The target is NADH-quinone oxidoreductase subunit C from Bacteroidota.

Target sequence: MITNDIVLLLKTKFTEHVIVQVDENASPKAIVIEAANLLDVCKELHANEKTYFDMLSCITGLDNGPEAGTMEVVYNLYSIPYEISLMIRVVISRKDPEVSSVTEVWKTADWLEREIYDMFGIWFTGHPDMRRILMPADWEGYPLRKDYQQQEYYRGIKVEY

Starting minibinder: DKKKEKFKIFKKIFKNRFKIQYFQFKEQVEDDIKNGNFSYKRFLKIIKAFIKSIKEAFKQLFKELQ

Backbone model:
Amino acid sequence: MITNDIVLLLKTKFTEHVIVQVDENASPKAIVIEAANLLDVCKELHANEKTYFDMLSCITGLDNGPEAGTMEVVYNLYSIPYEISLMIRVVISRKDPEVSSVTEVWKTADWLEREIYDMFGIWFTGHPDMRRILMPADWEGYPLRKDYQQQEYYRGIKVEY
Amino acid sequence: DKKKEKFKIFKKIFKNRFKIQYFQFKEQVEDDIKNGNFSYKRFLKIIKAFIKSIKEAFKQLFKELQ
């Protein structure tokens, strides 16, 4: 049970509450951690000889919507030598969404974090050059937020009155 | 229309993620050669990791567009 070994390692290295939830049904298996611990957890998983997550495959943003008031950031980690996958999730407030950058751990995070910022407006604290990467610099709004699409769709419909 | 705009954004994101993973693949191979760590077995693991990262980028992007 590779995921349970990682959970135990993190609870031993940090505190019990660093693990918010384990999602055994996710593929790859997911661990929800406290957002404040993200950078230190990533450093540990990268450096520890038993885990050695030397690769960040993907960063994914999720907008749970204005009613839920949260967003999520999902990190797909991979260990090339051990050939194991792990998903790390953090839940953050949708109001002033912010989380630590992991660019000091994996170089690929640089452009991946800029993509998430560009699409969702999540700020990655400590990123060396946080700015839009896909939309024009003067673009207003964040295209993958749930209320961005609904607002444009409704305005289009209302114009047809 | 809104569906075409969302698809254009999808394509931009995927191209960005592919480029990132391609450069990571190249850098990993180059580092192995530079450090004397290159082997056929290690190279195949890096290729497997690259392919897996592309599949993951596609899968996760679909979730983002929900």

All structures and binding effects here are model predictions, and experiments might show something different.

## Round 1: K52->L, S53->A

In the binder's second helix, K52 lies against target Y78 and S53 against target S57. According to the prediction, the double swap binds better than the start, so it becomes the working design, which changes only when a round beats it. L52 and A53 keep the same partners. Leucine probably suits the aromatic ring, and alanine favors a helix more than serine does, but neither swap is tested alone.

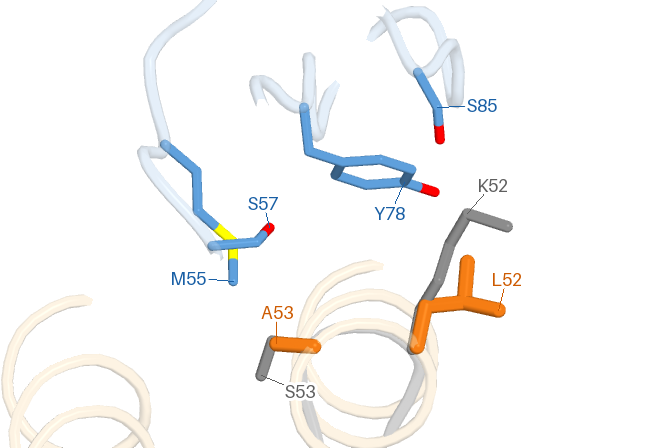
K52->L and S53->A, with old side chains gray, new ones orange, and target residues including S57 and Y78 blue. These views use one predicted model apiece and draw its polar contacts as dashes; the text goes by what most predictions agree on, which may be fewer bonds.

## Round 2: N16->D, K19->E, Q24->E, L65->K

Binder N16 hydrogen-bonds to target E115, while K19, Q24 and L65 rest on target W111, M55/T108 and L144, respectively. The new interface is predicted to be far worse than the working design's. D16 puts a negative charge beside target E115, and E19 and K65 lose steady contact. Repulsion and lost packing may both contribute.

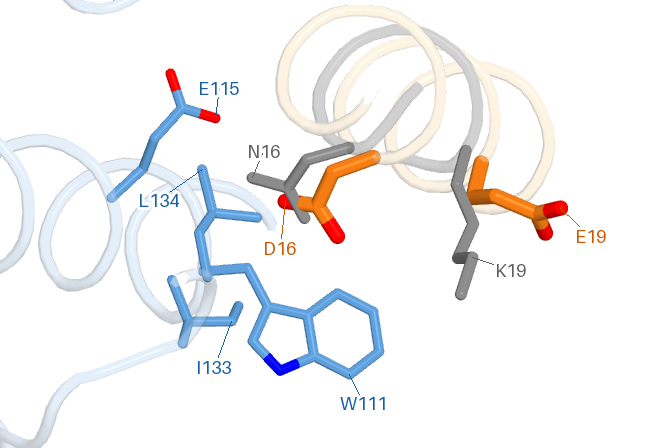
N16->D and K19->E near target W111 and E115.

## Round 3: K48->H, A49->F, K59->S, E64->T

K48 forms a salt bridge with target E83, A49 sits against target M55, Y78 and I80, K59 bonds to the target S27 backbone, and E64 contacts target T60, G61 and F120. This variant is expected to bind less avidly. F49 adds contact with target S57, but the bonds from positions 48 and 59 disappear, and T64 keeps only a hydrogen bond to target G61. Those losses plausibly outweigh the gain.

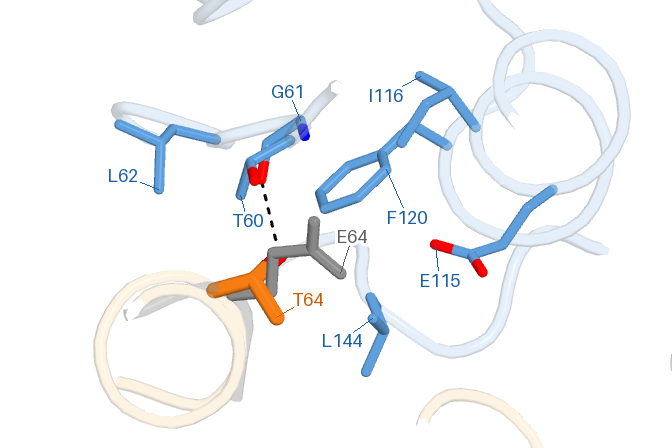
E64->T near target T60, G61 and F120.

## Round 4: I13->F, A49->I, K59->Y, Q60->N

I13 nestles against target E115, M119 and L134, and Q60 against target C58 and T60; A49 and K59 sit as before. Predicted binding deteriorates sharply. The binder cannot be placed reliably, so there are no new contacts to interpret, and crowding by the larger side chains is only a guess.

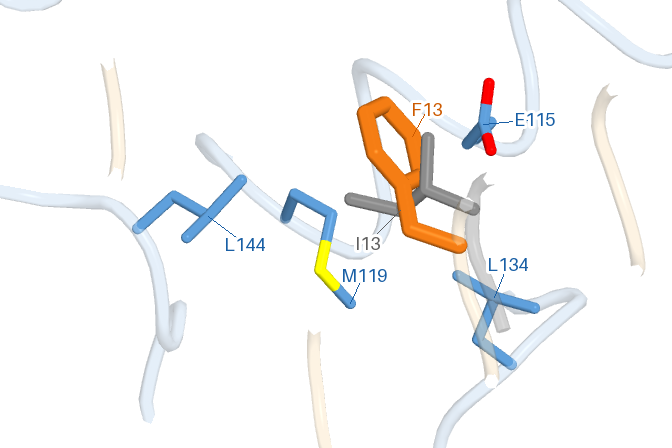
I13->F near target E115, M119 and L134.

## Round 5: K12->I, Q21->R, R42->A, K59->F

K12 touches target L134, R42 grazes target I80, and Q21 and K59 bond to the target backbone at S57 and S27. With these swaps in place, the target is predicted to be engaged far worse. R21 makes only glancing contacts, and the other three have no steady partner. Arginine may be too long to reproduce the backbone bond at 21.

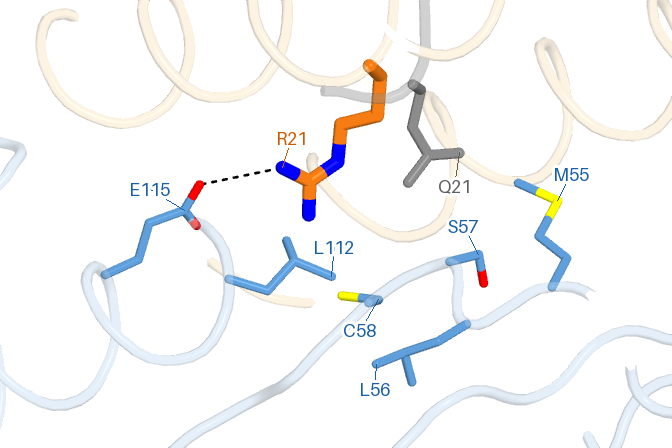
Q21->R near target S57, C58 and L112.

## Round 6: I9->S, A49->F

I9 rests on target P143, and A49 on the target's M55/Y78/I80 patch. With both swaps, the modelled binder appears to bind much less tightly. S9 loses steady contact, while F49 again adds target S57. Losing a hydrophobic contact, forcing a ring into alanine's space, or both could explain it.

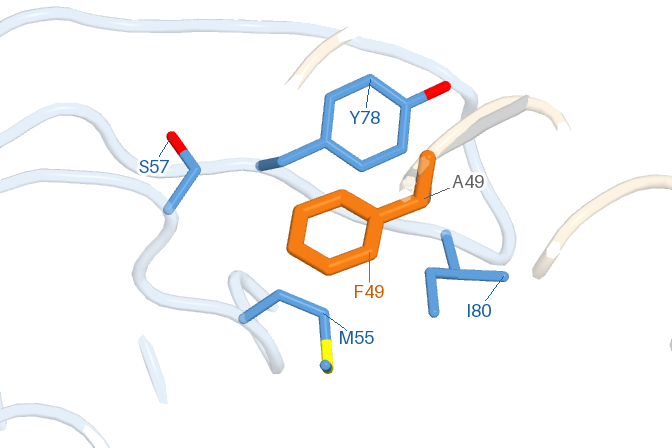
A49->F near target M55, S57, Y78 and I80.

## Round 7: K2->R, I20->V

K2 brushes target Q150, and I20 lies against target T108, W111 and L112. According to the prediction, this variant binds about like the working design, so it is not kept. R2 makes only faint contacts, and V20 retains all of isoleucine's partners, suggesting that a smaller branched side chain is enough.

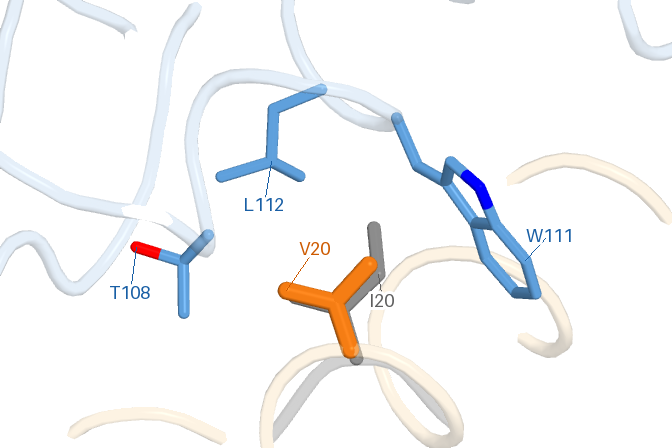
I20->V near target T108, W111 and L112.

## Round 8: K2->E, N16->E, E64->G, L65->V

K2 is near target Q150, N16 bonds to target E115, E64 lies on target T60 and F120, and L65 on target L144. The computed interface is worse. E2 loses contact, E16 loses the hydrogen bond, and G64 and V65 only skim the surface. An acid near target E115 and a helix-loosening glycine are plausible causes.

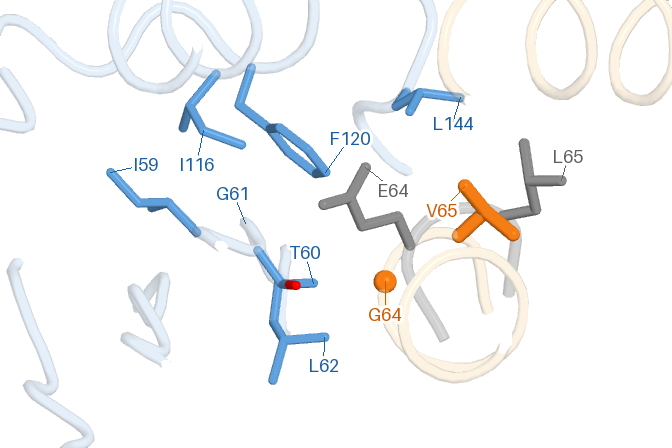
E64->G and L65->V near target T60, F120 and L144.

## Round 9: D1->E, E5->I, I9->L, Q66->H

D1 grazes target Q150, E5 leans on it, I9 touches target P143, and the Q66 backbone bonds to target K146. The variant is expected to bind less avidly. E1 changes little and L9 adds target M119, but I5 and H66 make only marginal contacts. Looser attachment at both ends may be the cost.

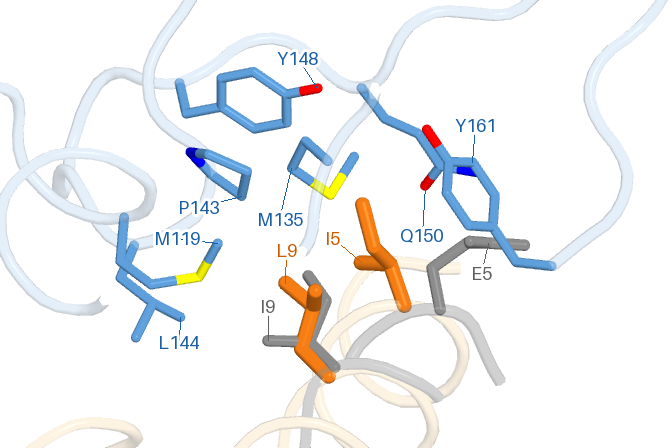
I9->L and E5->I near target M119, P143 and Q150.

## Round 10: K2->R, N16->L, E27->D, Q28->H

K2 and E27 lightly touch target Q150 and K107, N16 contacts target E115 and L134, and Q28 rests on target I80. Predicted binding improves, and all four swaps enter the working design.

L16 spreads over target W111, E115, I133 and L134. H28 and R2 bond to the target backbone at D54 and P143, while D27 stays peripheral. Leucine's packing in these largely nonpolar surroundings may repay the lost hydrogen bond, though its share cannot be separated from the others.

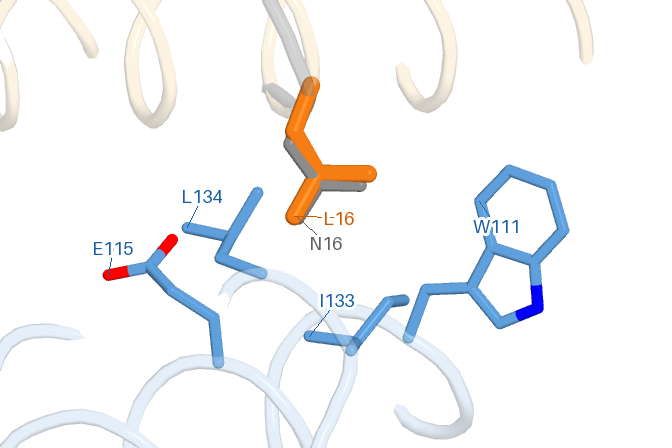
N16->L near target W111, E115, I133 and L134.

## Round 11: R17->K, R42->E, K48->T, K59->R

R17 pairs with target E115 and bonds to the target I59 backbone. R42 skims target I80 and P81, K48 pairs with target E83, and K59 bonds to target S27. With these swaps, modelled engagement is far worse. K17 and R59 preserve their bonds, but E42 loses contact, and both T48 and the unchanged K45 are left without salt bridges to target E83. Removing positive charge near that acid is a reasonable suspect.

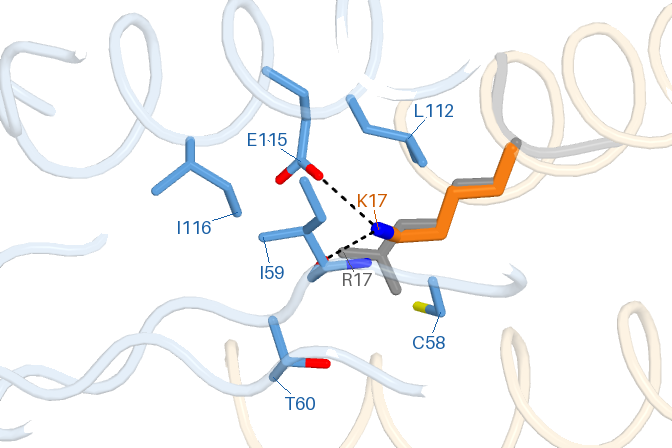
R17->K near target C58, I59 and E115.

## Round 12: D1->T, R17->M, A53->Y, E64->M

D1 is near target Q150, R17 holds target I59 and E115, A53 touches target S57, and E64 covers target T60, F120 and L144. The modelled binder appears to bind much less tightly. T1 changes little, and Y53 and M64 add contacts, but M17 touches only target C58. Losing arginine's salt bridge and backbone bond probably hurts, and tyrosine may crowd position 53.

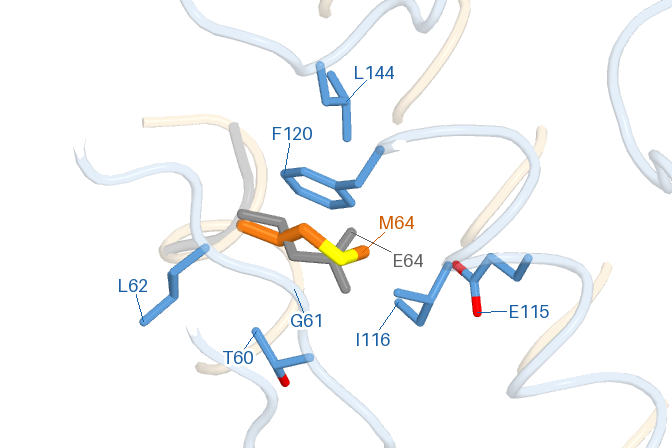
E64->M near target T60, G61, F120 and L144.

## Round 13: Q24->D, E64->A

Q24 hydrogen-bonds to target T108 and the target L56 backbone; E64 sits as in round 12. The prediction has this variant binding about like the working design, which stays. D24 keeps only packing against target T108, and A64 hardly reaches the surface. Either the lost contacts matter little, or removing the charge near target E115 compensates.

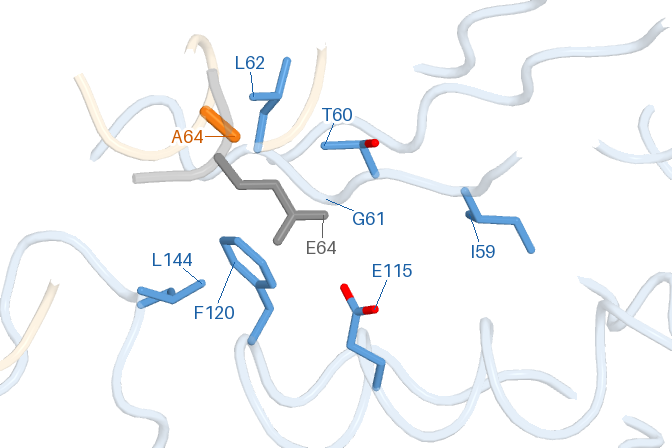
E64->A near target T60, G61 and E115.

## Round 14: R42->F, K45->H, L52->Y, E64->I

R42 brushes target I80 and P81, K45 bonds to target P81 and E83, L52 lies on target Y78, and E64 on target T60, F120 and L144. The interface is computed to be far worse. F42 has no steady partner, and H45 trades the salt bridge for a hydrogen bond. Y52 adds target S85, while I64 keeps only target T60. Weaker charge pairing with target E83 and lost packing on target L144 may both matter.

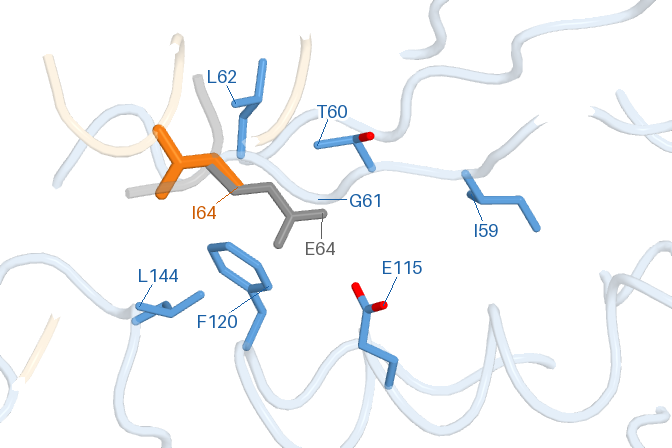
E64->I near target T60, F120 and L144.

## Round 15: E5->D, K8->Q, I13->F, I20->F

E5 contacts target Q150 and Y161, and K8 skims target E160 and Y161. I13 and I20 occupy the patches around target M119 and W111. This variant is expected to bind far less avidly. D5 and Q8 lose contact, F13 keeps isoleucine's partners, and F20 loses target T108. Neighboring binder residues K12, K19 and Q21 also lose packing, so the rings may keep the first helix from seating closely.

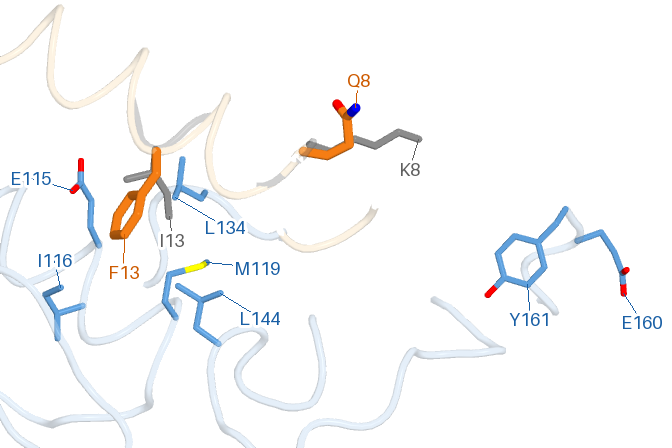
I13->F and K8->Q near target M119, L134 and Y161.

## Round 16: E5->M, I20->V, Q21->N, L65->V

E5 lies on target Q150 and Y161, I20 on target T108, W111 and L112, Q21 on target S57, and L65 on target L144. Predicted binding improves, and all four swaps are carried forward.

M5 settles against target P143 and Y148, which should suit a flexible nonpolar chain. Both valines keep their predecessors' partners, and N21 retains the bond to the target S57 backbone. The shorter side chains may allow a closer fit, but no swap is isolated.

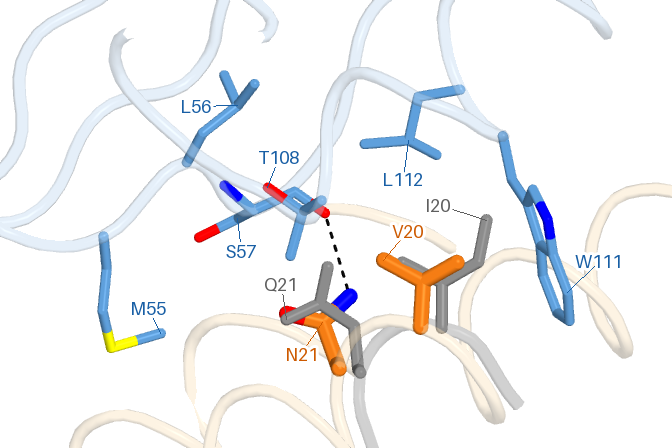
I20->V and Q21->N near target S57, T108 and W111.

## Round 17: R2->E, K8->R

R2 bonds to the target backbone at P143 and R145, while K8 grazes target E160 and Y161. With both swaps in place, the target is predicted to be engaged about as well, so the working design stays. E2 loses those bonds, whereas R8 bonds to the target E160 backbone and lies against target Y161. The changes may cancel, or both sites may matter little.

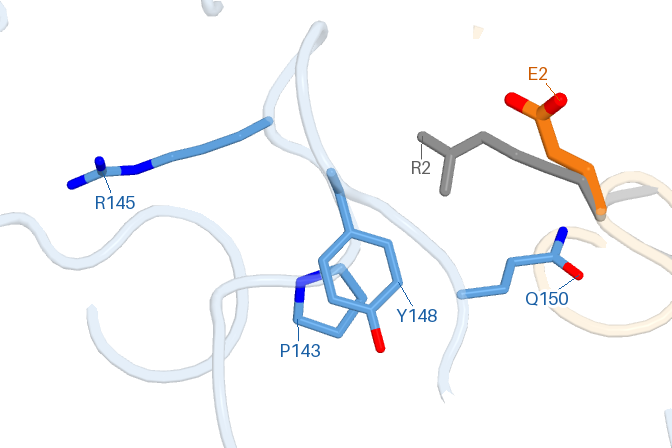
R2->E near target P143, R145, Y148 and Q150.

## What the predictions favor

The best design comes from round 16 and combines the swaps of rounds 1, 10 and 16. It is predicted to bind far better than the start, with a confidently modelled interface.

Final sequence: DRKKMKFKIFKKIFKLRFKVNYFQFKDHVEDDIKNGNFSYKRFLKIIKAFILAIKEAFKQLFKEVQ

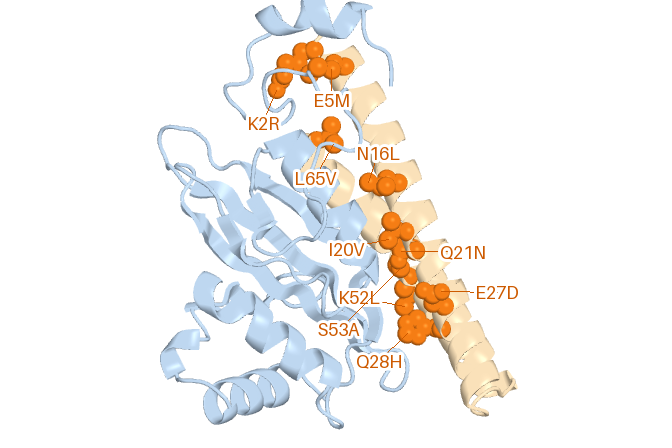
The final complex, with the target pale blue, the binder pale orange, and side chains changed from the start as orange spheres.

The predictions favor moderately sized nonpolar side chains along the binder's first helix: M5 and I9 near target P143, I13 on target M119, and L16 and V20 around target W111. On the second helix, they favor small A49 and A53, with L52 against target Y78.

Polar contacts complete the modelled interface. R17 pairs with target E115, K45 and K48 pair with target E83, and N21 and H28 bond to the target backbone. Binder positions 2, 24 and 64 look more negotiable, at least in the combinations tried.

The predictions disfavor variants with acids at binder position 16, bulky rings at 13, 20, 49 or 53, serine at 9, arginine at 21, or less positive charge facing target E83 and E115. Every round combines swaps, so each of these preferences remains an inference.